Side chains at the interface of a minibinder and putative ripening-related protein 6

A lysine on a target loop, with binder aspartates gathered around it, was the most distinctive residue of this site. The target was putative ripening-related protein 6 from Cryptomeria japonica, possibly a single domain of it, and the binder was a helical minibinder of 68 residues. All structures and binding effects described here were computed, and none was measured.

Target sequence: MMMTMCTSASERRGRLTVNSFEKGGDGGGPSACDGHFHSNKEHWVALPPPTFHHNSNCFRKVKISARGKSTVATVIDECAKPCKDDIVDASESVWKALGVHPGSNDFGLMPITWHFIS

Starting binder: DYKKALKEMEKLLKKLGFKDELLVGIFKAYKRIVKVMEKGGKGEEYPDEDDLAFVAQKFLRKYQRRYQ

The binder's second helix lay against the target loop from Pro102 to Leu109. Its third helix ran from target Lys84 across the strand carrying Val18 to the glycine-rich loop around Asp26. Each variant was made from the best design so far, called the reference, which stayed in place unless the variant improved on it.

Following Arg32Asn/Asp50Glu/Phe54Tyr, the binder was predicted to bind far more weakly. In the reference, binder Arg32 hydrogen-bonded to the target backbone around Phe107, Asp50 rested against target Lys84, and Phe54 nestled among target Thr17, Cys79, Pro82 and Cys83. The variant could not be placed reliably, and the loss could not be assigned to any one substitution.

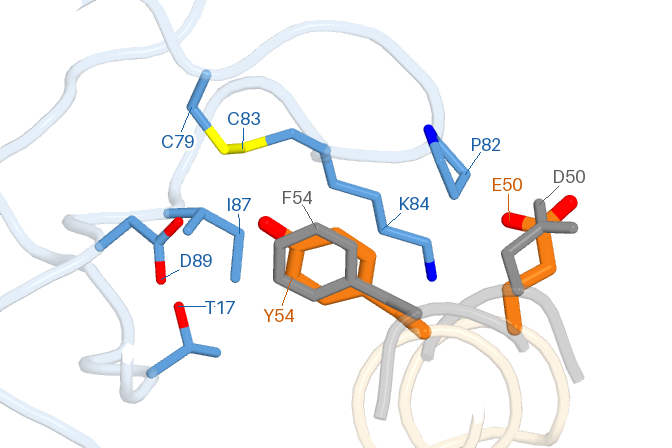
Phe54Tyr and Asp50Glu, with old side chains in gray and new ones in orange, near target Thr17, Cys79, Pro82 and Lys84 in blue. Throughout, dashed lines are the polar contacts of just the one model drawn; some don't hold up in repeat predictions, and the text doesn't count them.

The Gly25Trp substitution sharply reduced predicted affinity. Binder Gly25, in the second helix, only grazed target Pro102 and Phe107, and with tryptophan no dependable binding arrangement emerged. Glycine probably allowed a close approach that left no room for an indole ring.

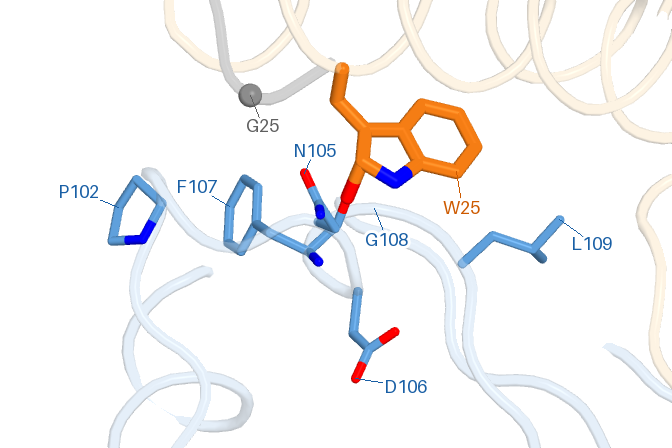
Gly25Trp beside target Pro102, Asn105 and Phe107.

With Asp51Val, the binder's modelled hold on the target loosened greatly. Binder Asp51, in the third helix, had formed salt bridges with target Arg15 and Lys84. Valine could compensate neither positive charge, which plausibly explained why no convincing complex formed.

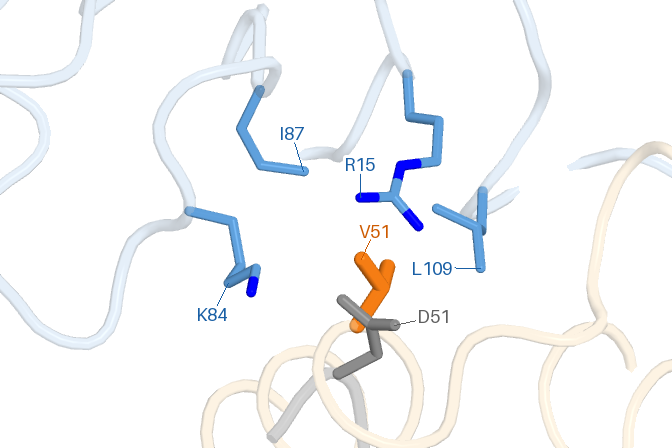
Asp51Val with target Arg15, Lys84, Ile87 and Leu109.

As for Glu21Lys/Ala29Val/Ile33Met, the binder ended up binding worse in the prediction. In its second helix, position 21 lost contact with target Pro102, while the larger residues at 29 and 33 still met target Gly108 and Leu109. The binder shifted, gaining contacts that included a salt bridge from its Glu44 to target Arg13, but its Leu22 and Ile26 left target Phe107 and Val18. Added bulk may have displaced the helix from this hydrophobic surface.

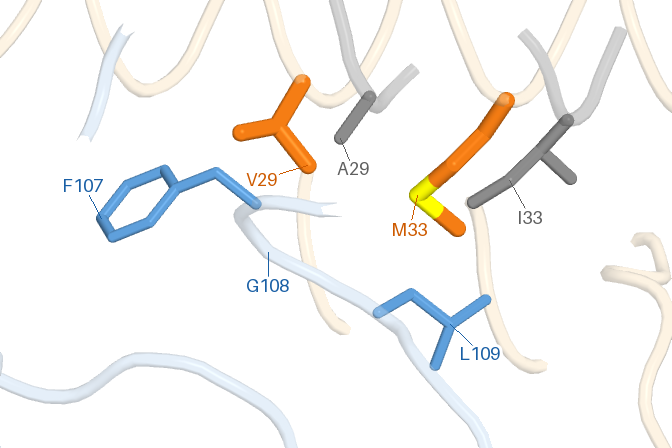
Ala29Val and Ile33Met with target Phe107, Gly108 and Leu109.

Consider Arg32Asp. Relative to the reference, computed affinity was much lower, and the binder's placement became uncertain. Arginine had reached from the second helix to the backbone of target Asn105, Asp106, Phe107 and Leu109. Aspartate, short and unable to donate hydrogen bonds to carbonyl oxygens, presumably could not replace it.

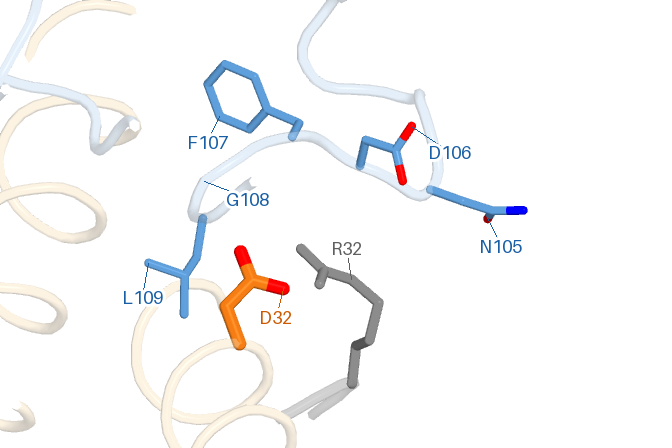
Arg32Asp, laid onto the earlier design's pose, with target Asn105 through Leu109.

Following Lys62Tyr, the binder was predicted to bind more strongly, and this variant became the reference. The lysine, in the third helix, had leaned on target Asp26, whereas tyrosine only brushed it. Nearby, binder Arg65 gained contact with target Gly28, so the benefit may have come indirectly from a better fit along that loop.

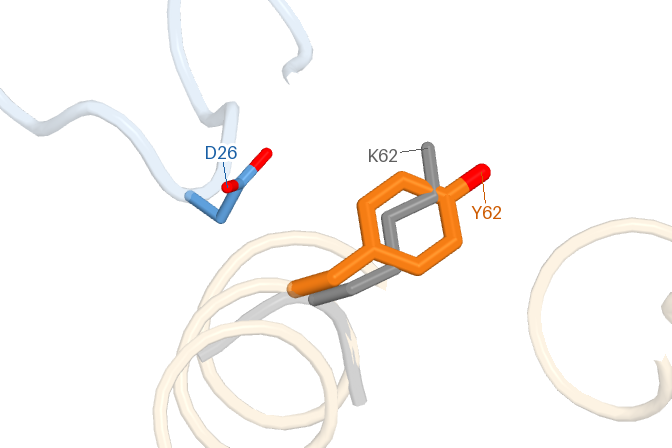
Lys62Tyr beside target Asp26.

The Gln57Gly/Lys58Glu/Tyr62Arg substitutions greatly reduced expected affinity and left no trustworthy model of the complex. Binder Lys58 had hydrogen-bonded to target Asn19 and the Val18 backbone, and paired with target Asp26 and Asp89. Glutamate would probably be repelled by those acids. However, glycine at 57 also removed a side chain touching target Pro82 and could have weakened the helix, so the charge reversal was not the only candidate.

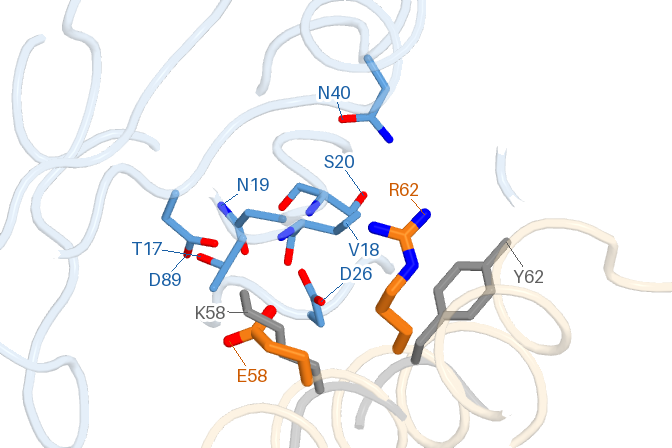
Lys58Glu and Tyr62Arg with target Val18, Asn19, Asp26 and Asp89.

With Arg66Lys, the predicted hold was essentially unchanged. Binder Arg66, near the end of the third helix, had only skimmed target Gly24, and lysine made no lasting contact. Binder Arg65 lost its contact with target Gly28, suggesting that this contact alone was worth little.

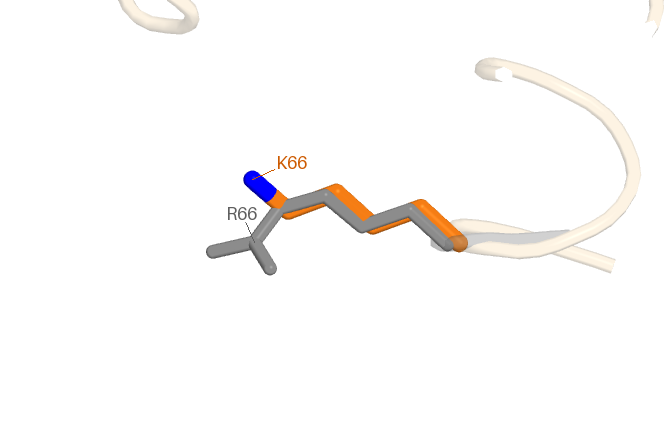
Arg66Lys, with no target residue close enough to be drawn.

As for Glu21Met/Arg32Val/Arg65Asn, the binder ended up with far worse computed binding. Valine at 32 touched target Leu109 but gave up the backbone hydrogen bonds to Asn105 and Phe107. Asparagine at 65 likewise lost those to target Gly25 and Asp26, and position 21 left target Pro102. The binder slid, bringing its Val55 and Phe59 against the target's Phe107 loop, perhaps because the arginines no longer held it in register.

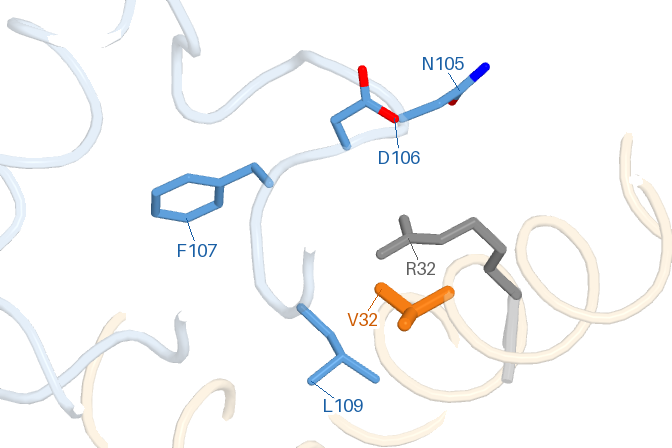
Arg32Val with target Asn105, Asp106, Phe107 and Leu109.

Consider Glu21Pro/Leu52Ala/Tyr62Lys. Predicted affinity was raised, and this variant became the reference. The restored Lys62 formed a salt bridge with target Asp26, taking over from binder Lys58, and binder Phe54 gained contact with target Asp89. Pro21 scarcely reached target Pro102, and position 52 had no steady target contact before or after. These two substitutions may have adjusted how the helices sat, but their separate contributions were unknown.

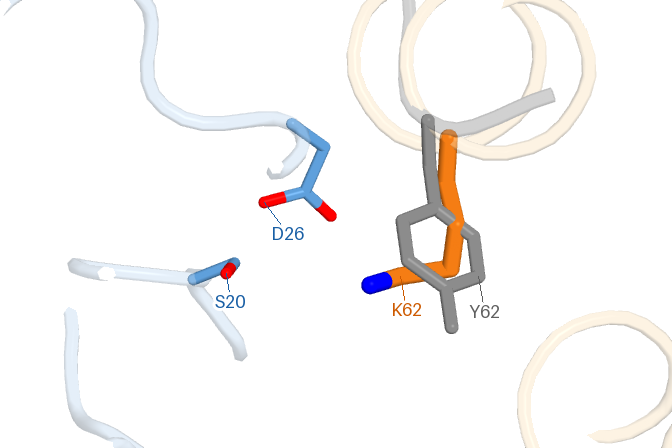
Tyr62Lys with target Ser20 and Asp26.

Following Pro21Asp/Ala29Val/Gln57Glu, modelled binding was far weaker. The new acidic residues made only glancing contacts, like those they replaced. Binder Val29 touched target Leu109 as well as Gly108, binder Arg32 moved a backbone hydrogen bond from target Phe107 to Leu109, and binder Phe54 left target Asp89. Crowding at 29 would fit both variants carrying valine there, although neither isolated it.

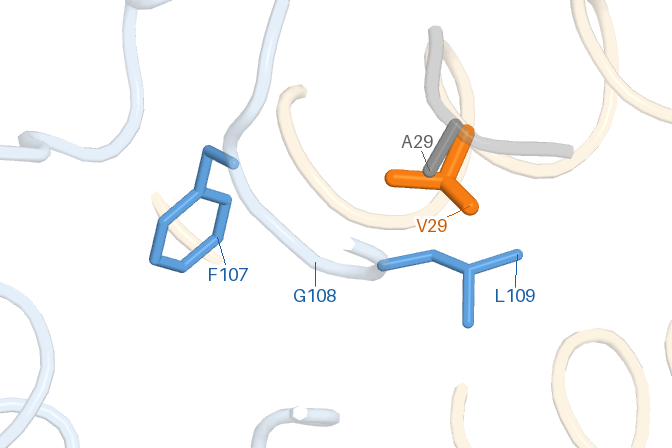
Ala29Val with target Phe107, Gly108 and Leu109.

The Gly25Ala/Gln57Glu/Lys62Tyr substitutions steeply reduced computed affinity. Binder Ala25 pressed against target Pro102 and Phe107, while binder Ala29 came away from target Gly108. Tyrosine at 62 still touched target Asp26 but forfeited the salt bridge. Since that tyrosine had helped earlier, either the other substitutions or the changed background probably accounted for the loss.

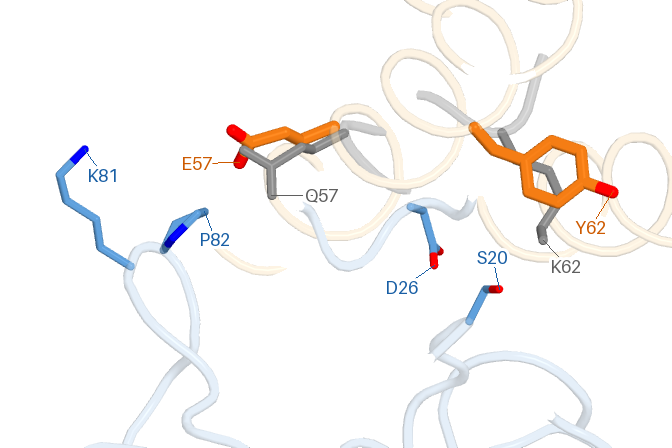
Lys62Tyr and Gln57Glu with target Ser20, Asp26, Lys81 and Pro82.

With Arg32Val/Pro47Met/Arg65Thr, the predicted hold loosened drastically, and the binder found no reliable position. Its Pro47 had only brushed target Arg15 and Leu109, whereas both arginines had hydrogen-bonded to target loop backbones. Losing these long donors was the likelier cause, as when both were replaced before.

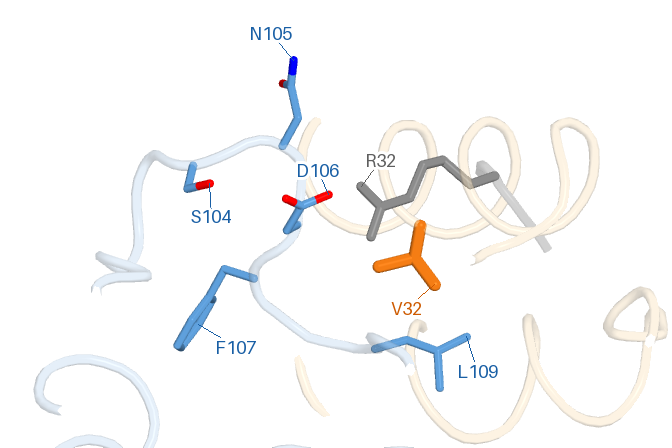
Arg32Val with target Ser104, Asn105, Asp106 and Phe107.

As for Arg66Lys, now made in the newer reference, the binder was expected to bind about as well as before. Neither side chain engaged the target steadily, and the positive charge was preserved.

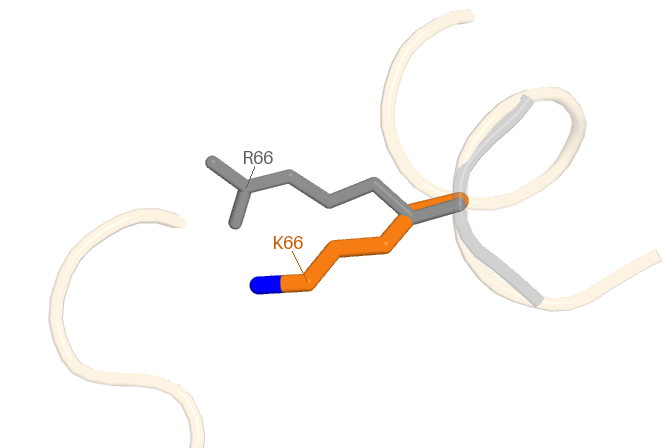
Arg66Lys, with no target residue within drawing range.

Consider Gly25Ala alone. Relative to the reference, predicted affinity was greatly lowered. The added methyl group sat against target Pro102 and Phe107, and no contact elsewhere was lost, so the contacts alone did not explain the drop. Together with the tryptophan result, it suggested a gap too narrow for even a small side chain, where extra contact meant crowding.

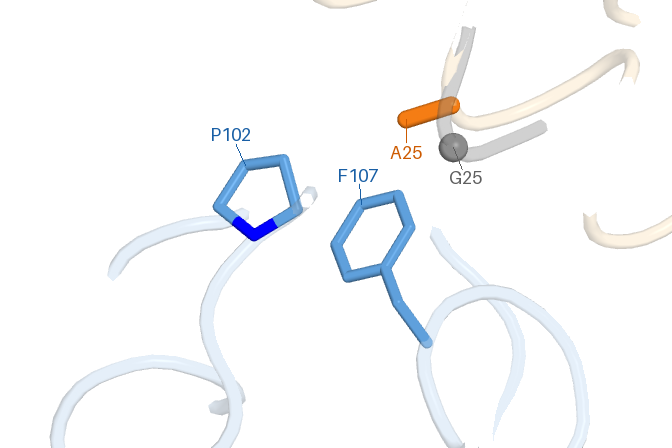
Gly25Ala with target Pro102 and Phe107.

Following Met9Gln, the binder was modelled as binding about as strongly as before. Position 9 lay in its first helix, where neither methionine nor the more polar glutamine kept contact with the target.

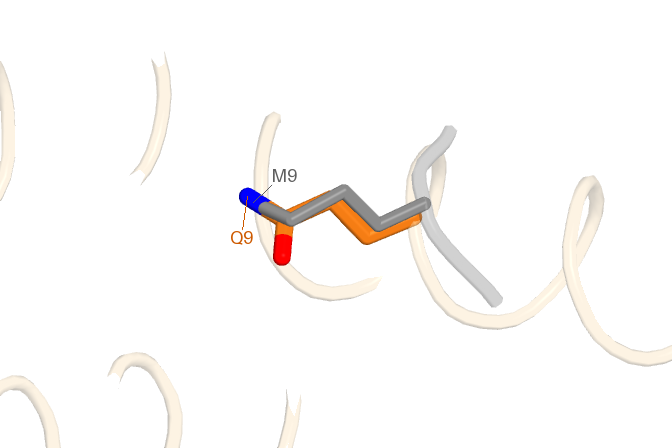
Met9Gln, with no target residue near enough to appear.

The Pro47Tyr substitution reduced predicted affinity. In the loop before the binder's third helix, tyrosine made fuller contact with target Leu109 than proline had, and binder Arg32 gained a hydrogen bond to that residue's backbone. These gains did not account for the result, though proline's rigidity may have helped to position the nearby binder aspartates.

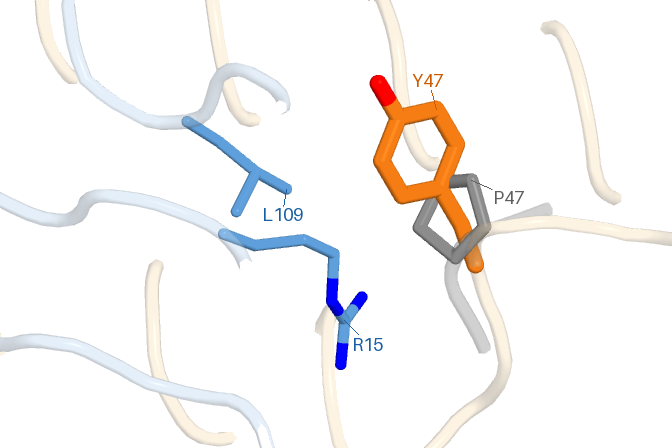
Pro47Tyr with target Arg15 and Leu109.

The best design overall was therefore the Glu21Pro/Leu52Ala/Tyr62Lys variant. Because position 62 had returned to lysine, it differed from the start only by Glu21Pro/Leu52Ala. It was predicted to bind far better than the starting binder, with a confidently modelled interface.

Final binder: DYKKALKEMEKLLKKLGFKDPLLVGIFKAYKRIVKVMEKGGKGEEYPDEDDAAFVAQKFLRKYQRRYQ

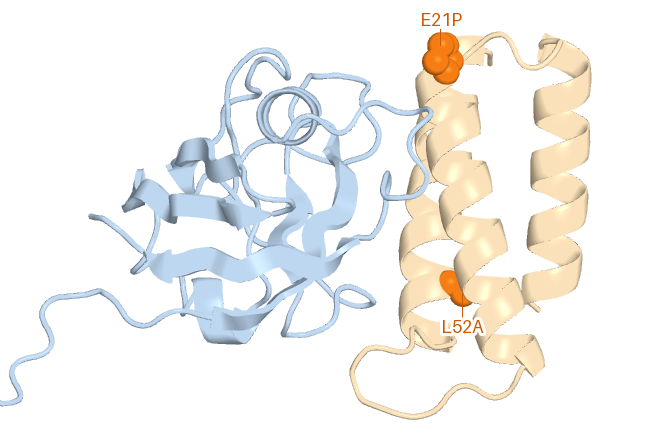
The final complex, with the target in pale blue, the binder in pale orange and the Glu21Pro and Leu52Ala side chains as orange spheres.

The predictions favored a binder whose second helix lay close to the target's Phe107 loop, with glycine at 25 and arginine at 32 to hydrogen-bond to the backbone. They also favored aspartate at 51, facing target Arg15 and Lys84, and proline at 47. Single substitutions supported each of these choices. Contacts and combined substitutions pointed less directly to a small residue at binder position 29, hydrophobic residues at 22, 26 and 33, phenylalanine at 54, lysine at 58 for target Asn19 and Asp89, and arginine at 65 for the glycine-rich loop. Binder Pro21 and Ala52 were favored as a pair, position 62 accommodated lysine or tyrosine depending on the background, and positions 9 and 66 tolerated the changes tried. The changes to avoid, on these predictions, were added bulk at 25 and probably 29, shorter replacements for the backbone-binding arginines, and removal or reversal of the charges at 51 and 58.